Side-chain substitutions in a 70-residue minibinder against a DUF5082 domain-containing protein from Enterococcus

The target is a DUF5082 domain-containing protein from Enterococcus; the sequence may represent one domain of it. Structures and outcomes alike are computed, from modelled interfaces, and none is measured by experiment.

Target sequence: MGTVEKQRKLQDLEEQFYQNKRQIHRQQEEIDHQLVNFRKETGQLVQKIMYLTKNDHWDSRQFYHQMEAIDRNLIHTAQNYARQLEEKEQELTRSYRKETERINETNY

Starting minibinder sequence: MTRAERVERLIDEMRYWLANGPSPGPLQPIREIFVEALIEFLEETFDEAGEEEAEELLDAFEEFLRRYAR

Computed backbone of the complex, before any changes:
């Protein structure tokens, strides 16, 4: 395998690696924005429900407990997804380093 | 449109969204659980609201659906 072919393979691998890494970072940014937006929009509605139902005529305690559970579940789910994306980036990096080493050794 | 008709329309729209909603993301199941809780609230609790509070609440539900659940 010639030097030009080796450099082409290494360059292609690097370009793919950085494209994949950039996609993961976009996914991380997107989940953060979705979390913030969801909490903002649902919080505004829940706050209005709480204000309008503060009279003794409504028993809304179960609804409020559901909303608290949903908010905790949301944060947990977003954190788990973010952790999965971090693990994906680590595996991507490890795979890239391993394949780079393989290509260099093959041409040795 | 009567209050009862507005409530029925909101519930129908939310049920339609649950059946035909947008592509799932990692937070979509949680969004669906929230909408299901809103339907339960409207079906089981809402009729106990005072007239003025009920109208303001329906306005808020309609605005929420326009911005987020649709």
């Amino acid at each position: 395998m010639g030097t030009v072919e080796k450099q082409r393979k290494l360059q292609d691998l690097e370009e793919q690696f950085y494209q994949n890494k950039r996609q993961i970072h976009r996914q991380q940014e997107e989940i953060d924005h979705q979390l913030v937006n969801f909490r903002k929009e649902t919080g505004q509605l829940v706050q209005k429900i709480m204000y309008l139902t503060k009279n003794d005529h409504w028993d809304s305690r179960q609804f409020y407990h559901q909303m608290e559970a949903i908010d905790r579940n949301l944060i947990h789910t977003a954190q788990n997804y973010a952790r999965q994306l971090e693990e994906k980036e680590q595996e991507l990096t490890r795979s890239y380093r391993k394949e780079t080493e393989r290509i260099n050794e093959t041409n040795y | 449109m009567t209050r009862a008709e507005r409530v029925e329309r909101l519930i129908d729209e939310m049920r339609y969204w649950l059946a035909n909603g947008p592509s799932p993301g990692p937070l979509q199941p949680i969004r669906e659980i929230f909408v299901e809780a809103l339907i339960e609230f409207l079906e089981e609790t809402f009729d106990e609201a005072g007239e003025e509070e009920a109208e303001e609440l329906l306005d808020a539900f309609e605005e929420f659906l326009r911005r987020y659940a649709r």

The site lies mainly on target helices. Ile31, Leu35, Phe38, Leu45, Ile49, Leu52, Met67, Ile70 and Leu74 make much of it greasy, while Glu41, Lys48, Asn73 and Asp56 add charge or polarity, and Trp58 sits in a loop beside Asp56. The binder meets this surface with helices 2 and 3 and the loop before helix 2. Each step below modifies the parent, meaning the best design so far; the first parent is the starting design.

Step 1. The substitution is Tyr68Met, on binder helix 3. Tyr68 lies against target Phe38 and Glu41. Judged against the parent, the Tyr68Met variant's predicted hold on the target is firmer, and it becomes the new parent. Met68 keeps only a slight contact with Phe38, and the neighboring binder Arg67 still touches Glu41 but no longer forms a salt bridge with it. These contacts do not explain the gain.

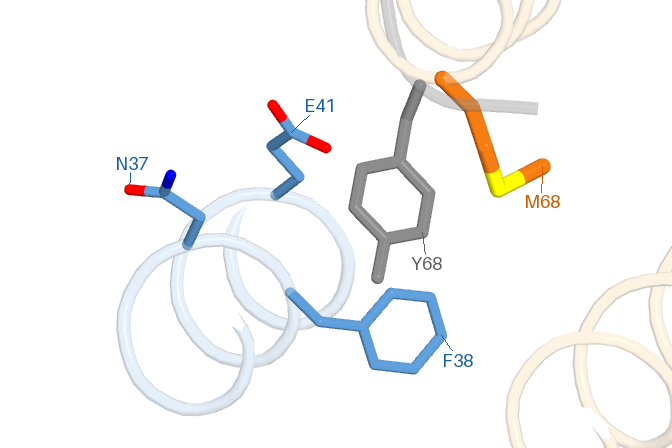
Close-up of Tyr68Met, with the old side chain in gray, the new one in orange and target Asn37, Phe38 and Glu41 in blue. Throughout, dashed lines are the polar contacts of just the one model drawn; the description keeps to bonds found in a majority of the models.

Step 2. Leu57Tyr alters binder helix 3, where Leu57 packs against target Ile49 and Leu52. The substitution leaves the binder's modelled hold on the target much looser than the parent's, so the parent is retained. The Tyr57 side chain hydrogen-bonds to the backbone of Leu52 and touches Leu52 and Thr53, but contact with Ile49 is gone. A likely reason is that a larger, partly polar side chain replaces a compact greasy one poorly here.

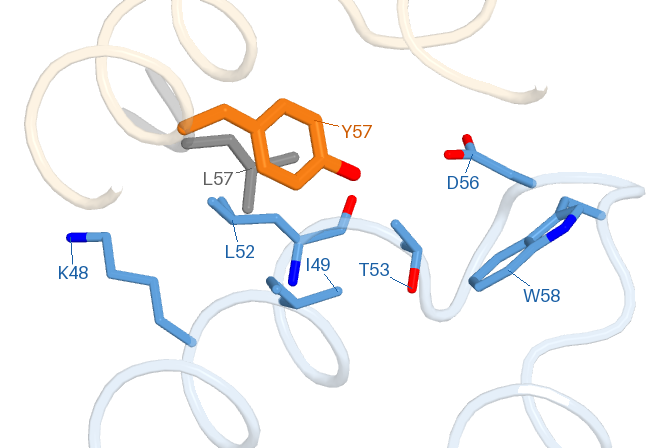
Close-up of Leu57Tyr, with target Lys48, Ile49, Leu52, Thr53, Asp56 and Trp58.

Step 3. Glu63Tyr also falls on helix 3, at a binder residue with no steady target contact. With the Glu63Tyr variant, the binder is predicted to bind the target about as before; the parent is unchanged. Tyr63 only grazes target Glu41. Binder Arg67 gains a salt bridge with Glu41 and loses a hydrogen bond to Gln44. The small direct contact probably accounts for the small effect.

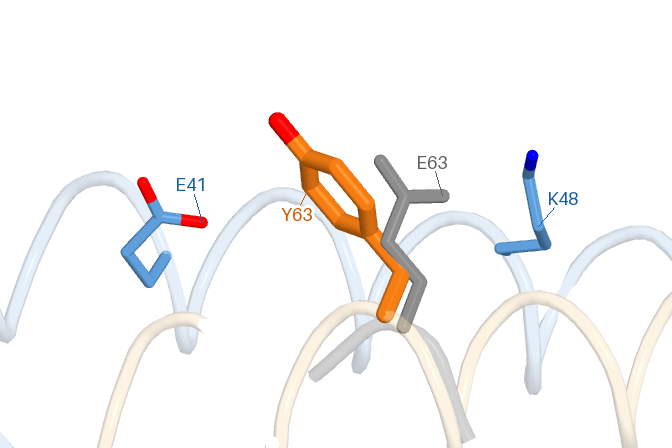
Close-up of Glu63Tyr, with target Glu41 and Lys48.

Step 4. Leu38Phe enlarges a binder helix 2 side chain that packs on target Leu45. The substitution is expected to spare affinity for the target, with little change either way, and the parent stays in place. Phe38 of the binder reaches Thr42, Leu45, Val46, Ile49, Phe63 and Met67, while neighboring Phe34 loses Leu45 and Val46. The new contacts may simply offset those lost.

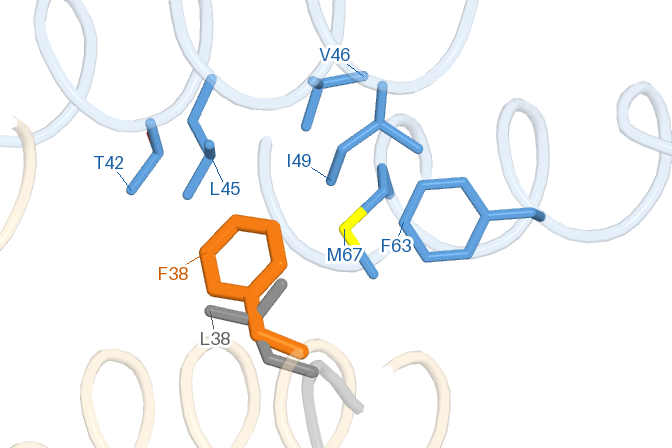
Close-up of Leu38Phe, with target Thr42, Leu45, Val46, Ile49, Phe63 and Met67.

Step 5. Three substitutions come together: Glu40Ser, Ala49Gly and Phe64Thr. In the parent, Glu40 lightly meets target Gln66, Ala49 lightly meets Asp56, and Phe64 packs on Glu41, Thr42 and Leu45. Judged against the parent, the triple variant's predicted hold is far looser, and it is set aside. Ser40 has no steady contact, Gly49 brushes His57 and Trp58, and Thr64 keeps only Leu45. The smaller side chain at 64 may contribute, but the three effects cannot be separated.

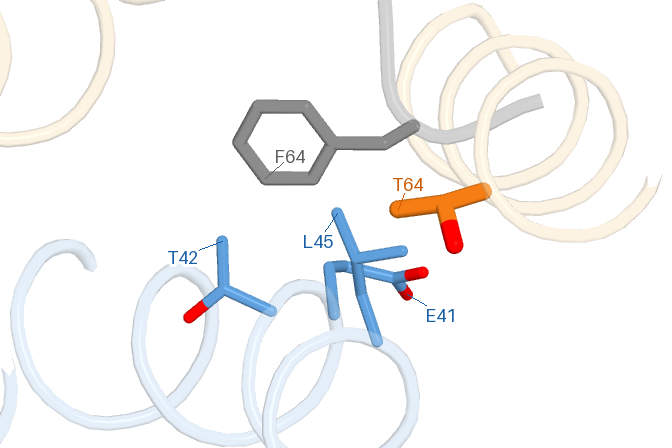
Close-up of Phe64Thr, with target Glu41, Thr42 and Leu45.

Step 6. Ala60Ile enlarges a helix 3 residue that lightly touches target Leu45 and Lys48. The substitution leaves the binder's computed hold on the target looser than the parent's, and the parent is kept. Ile60 packs more fully on the same two residues, while Arg67 loses its hydrogen bond to Gln44. The added contact does not explain the loss; crowding by the larger side chain is only a possibility.

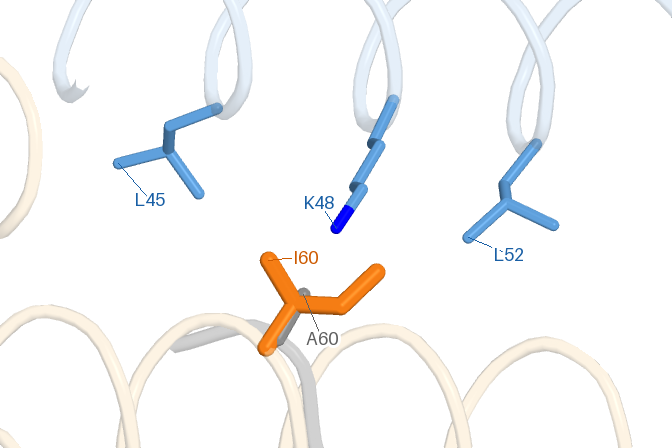
Close-up of Ala60Ile, with target Leu45, Lys48 and Leu52.

Step 7. Glu53Gln, Glu56Ile and Phe64Leu are made together on helix 3. Glu53 and Glu56 both pack on target Leu52, and Phe64 covers Glu41, Thr42 and Leu45. With this triple variant, the binder is predicted to bind the target much more loosely, and the parent remains. Gln53 and Ile56 still reach Leu52, but Leu64 has only light contact with Glu41 and Leu45. The loss of the aromatic ring may matter, though no single substitution can be blamed.

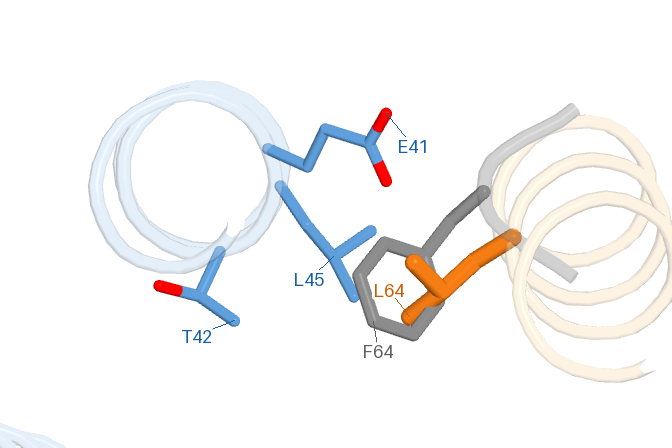
Close-up of Phe64Leu, with target Glu41, Thr42 and Leu45.

Step 8. Phe64Asp acts alone on the same helix 3 residue, which packs on target Glu41, Thr42 and Leu45. The substitution is predicted to compromise affinity for the target severely, and the parent is retained. The model gives no reliable placement of this variant, so its contacts cannot be read. A negative charge near Glu41 and greasy Leu45 is a plausible cause.

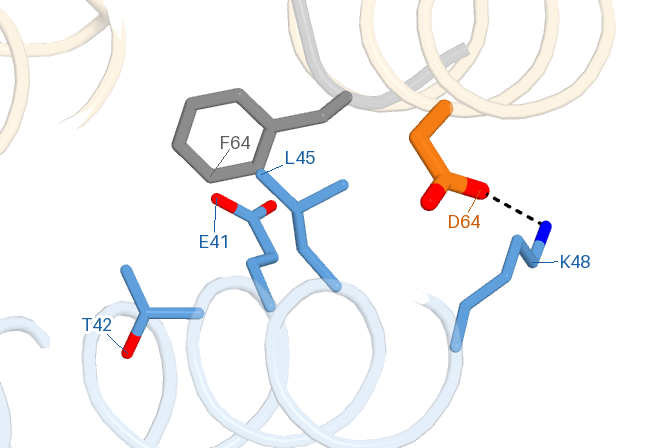
Close-up of Phe64Asp, with target Glu41, Thr42, Leu45 and Lys48.

Step 9. Ile30Val, Ala37Lys and Phe41Glu are combined on helix 2. Ile30 packs on target Asn73, Leu74 and Thr77; Ala37 lightly touches Phe63, Gln66, Met67 and Ile70; Phe41 packs on Ile49, Trp58 and Phe63. Judged against the parent, the triple variant's modelled hold is neither clearly firmer nor looser, and the parent is not replaced. Val30 keeps its contacts, Lys37 packs more fully and hydrogen-bonds to Gln66, and the binder's Glu41 retains only Phe63. Gains at 37 may offset losses at 41, but the combination cannot show this.

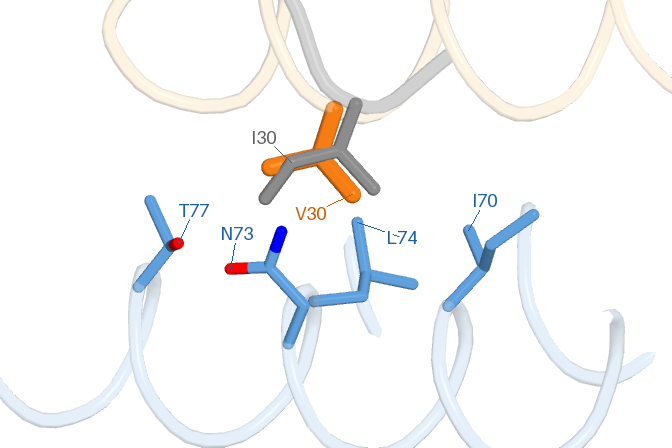
Close-up of Ile30Val, with target Ile70, Asn73, Leu74 and Thr77.

Step 10. Phe61Gly removes a helix 3 side chain that packs on target Leu45 and Ile49. The substitution leaves the binder's predicted hold on the target looser than the parent's, and the parent carries on. Gly61 barely meets Leu45, and Arg67 loses its hydrogen bond to Gln44. The lost greasy surface is the likely reason.

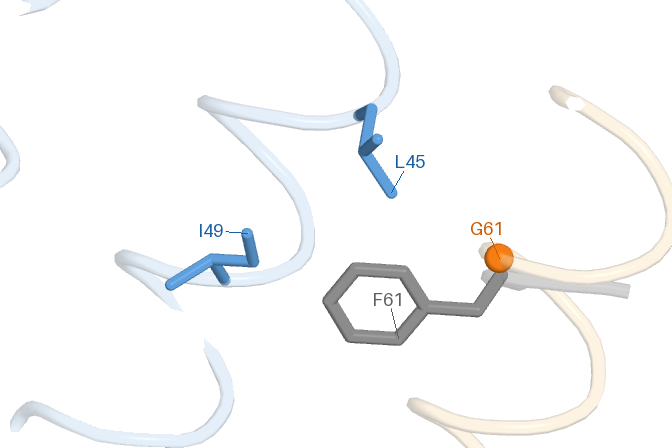
Close-up of Phe61Gly, with target Leu45 and Ile49.

Step 11. Ile30Gln places a polar side chain on helix 2, where Ile30 packs on target Asn73, Leu74 and Thr77. With the Ile30Gln variant, the binder is expected to bind the target about as before, and the parent stays. Gln30 keeps Asn73 and Leu74 but loses Thr77. The retained contacts, partly with polar Asn73, may explain why the exchange is tolerated.

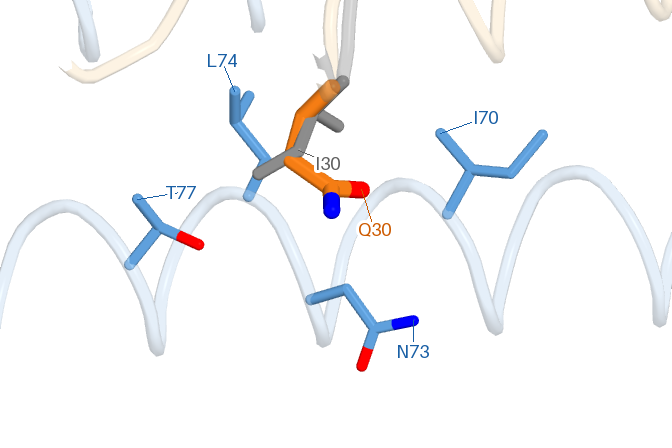
Close-up of Ile30Gln, with target Ile70, Asn73, Leu74 and Thr77.

Step 12. Phe34Arg, Phe41Glu and Glu53Leu are made together. Phe34 packs on target Phe38, Thr42, Leu45, Val46, Met67 and Ile70; Phe41 on Ile49, Trp58 and Phe63; Glu53 on Leu52. The combination is predicted to compromise affinity for the target severely, and the parent is kept. No dependable pose emerges, so no new contacts can be assigned. Charge at 34, amid greasy target residues, is a plausible contributor, but it is not isolated.

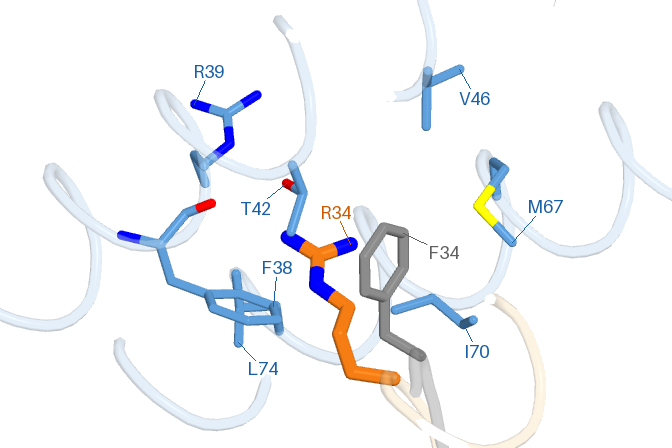
Close-up of Phe34Arg, the variant laid onto the earlier design's pose, with target Phe38, Arg39, Thr42, Val46, Met67, Ile70 and Leu74.

Step 13. Ala37Pro, Glu48Lys and Leu57Val are introduced together. Ala37 lightly touches target Phe63, Gln66, Met67 and Ile70, Glu48 lightly touches Asp56 and Trp58, and Leu57 packs on Ile49 and Leu52. Judged against the parent, the triple variant's predicted hold is looser, and the parent is retained. Pro37 packs on Gln66, Met67 and Ile70, Lys48 only brushes His57, and Val57 meets Leu52 and Trp58 but not Ile49. The shorter side chain at 57 may contribute, though the causes remain mixed.

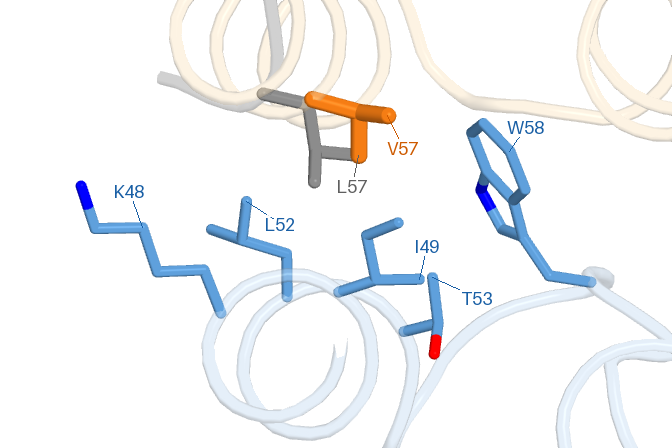
Close-up of Leu57Val, with target Lys48, Ile49, Leu52, Thr53 and Trp58.

Step 14. Leu27Phe, Ile30Gln and Glu48Thr are combined. Leu27, in the loop before helix 2, packs on target Ile31, Gln34, Leu35, Leu74, Thr77 and Ala78; Ile30 packs on Asn73, Leu74 and Thr77; Glu48 lightly touches Asp56 and Trp58. The combination leaves the binder's modelled hold on the target tighter than the parent's, and it becomes the new parent. Phe27 covers the same residues, Gln30 hydrogen-bonds to Asn73 and Thr77, and Thr48 hydrogen-bonds to Asp56. Replacing a negative charge near Asp56 may help, but the gain belongs to the set; Ile30Gln alone, in step 11, changes little.

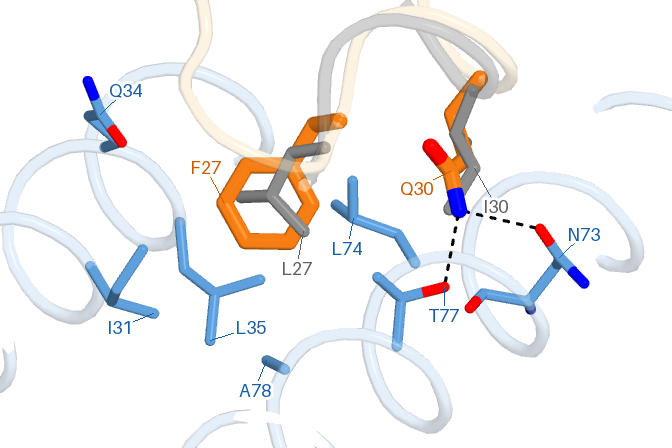
Close-up of Leu27Phe and Ile30Gln, with target Ile31, Gln34, Leu35, Asn73, Leu74, Thr77 and Ala78.

Step 15. Phe46Ile changes a helix 2 residue with no steady target contact. With the Phe46Ile variant, the binder is predicted to bind the target about as before, and the parent is unchanged. Ile46 also makes no steady contact, which fits the small effect, although binder Glu53 now lies near the like-charged Asp56.

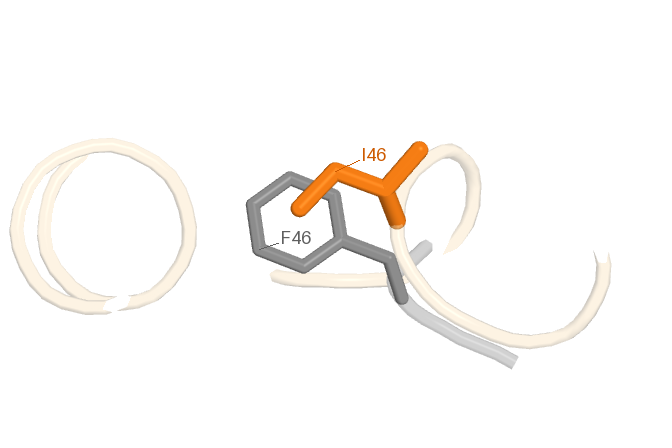
Close-up of Phe46Ile, with no target residue close enough to be drawn.

Step 16. Phe41Ser shortens a helix 2 side chain that packs on target Ile49, Thr53 and Trp58. The substitution is predicted to compromise affinity for the target, and the parent is kept. Ser41 retains Trp58 and meets Phe63, but loses Ile49 and Thr53. Reduced greasy contact is a likely reason, held cautiously because Phe41Glu is tolerated within the step 9 combination.

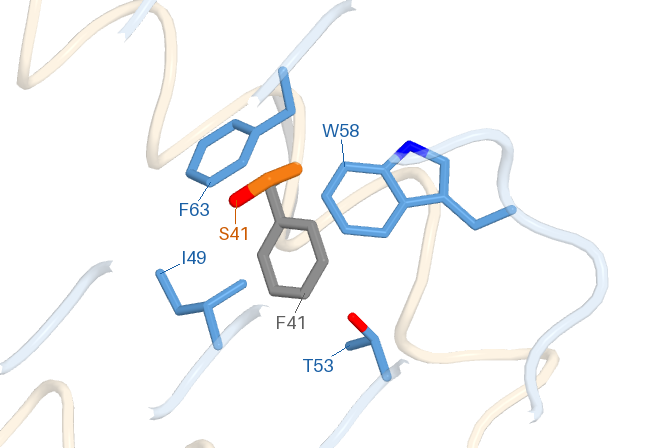
Close-up of Phe41Ser, with target Ile49, Thr53, Trp58 and Phe63.

Step 17. Phe34Met alters helix 2 where Phe34 packs on target Thr42, Leu45, Val46 and Met67. Judged against the parent, the Phe34Met variant's computed hold is looser, and the parent remains. Met34 keeps Thr42 and Met67 and adds Ile70, but loses Leu45 and Val46. The missing aromatic ring probably leaves this greasy patch less well covered.

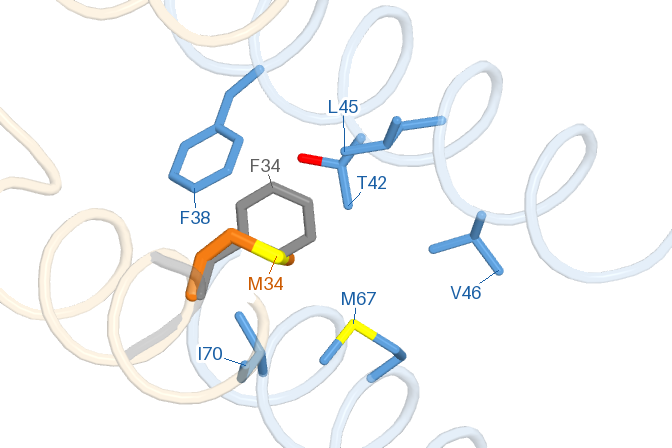
Close-up of Phe34Met, with target Phe38, Thr42, Leu45, Val46, Met67 and Ile70.

Step 18. Pro24Gln, Gln30Met and Phe61Val are made together. Pro24 lightly touches target Gln34; Gln30 packs on Phe38, Ile70, Asn73 and Leu74 and hydrogen-bonds to Asn73 and Thr77; Phe61 packs on Leu45 and Ile49. The combination leaves the binder's predicted hold on the target looser than the parent's, and the parent stands. Gln24 has no steady contact, Met30 lacks those hydrogen bonds, and Val61 barely meets Leu45. Loss of polar contact at 30 and greasy contact at 61 may both contribute.

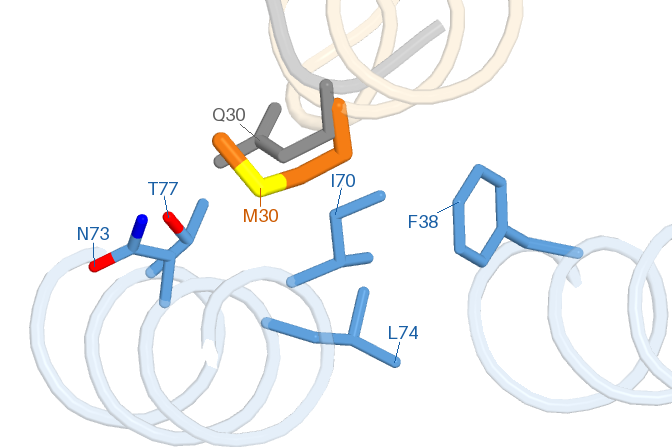
Close-up of Gln30Met, with target Phe38, Ile70, Asn73, Leu74 and Thr77.

The best design overall is the step 14 variant, predicted to bind better than the starting design. It carries Leu27Phe, Ile30Gln, Glu48Thr and Tyr68Met.

Final minibinder sequence: MTRAERVERLIDEMRYWLANGPSPGPFQPQREIFVEALIEFLEETFDTAGEEEAEELLDAFEEFLRRMAR

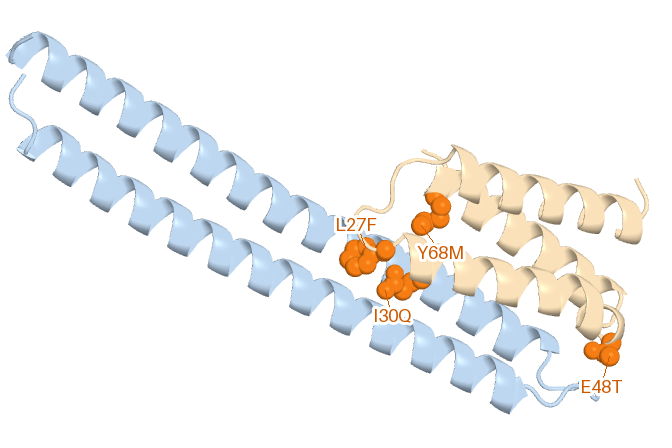
The whole final complex, with the target in pale blue, the binder in pale orange and the side chains that differ from the start as orange spheres.

Taken together, the predictions favor a binder that keeps broad greasy side chains over the target's helical surface. Phenylalanine is favored at binder 34, facing Thr42, Leu45, Val46 and Met67, and at 61, facing Leu45 and Ile49. At 64 it suits Glu41, Thr42 and Leu45: aspartate alone is strongly disfavored, while threonine and leucine fail only in combinations. Leucine is favored at 57, against Ile49 and Leu52; tyrosine alone is much worse, and valine is untested alone. Phenylalanine at 41 is preferred to serine, although glutamate is tolerated in one combination.

Toward Asn73 and Thr77, glutamine at 30 is acceptable and can add hydrogen bonds. Phenylalanine at 27 and threonine at 48, near Asp56, belong to the favored set, but their separate contributions are unknown. Methionine is favored over tyrosine at 68, for reasons the contacts leave open. At 60, alanine is preferred to isoleucine, so more contact is not always better. The predictions advise against acidic charge at 64, lost bulk at 61 and replacement of leucine at 57, while positions 46 and 63 offer little leverage in the changes tried.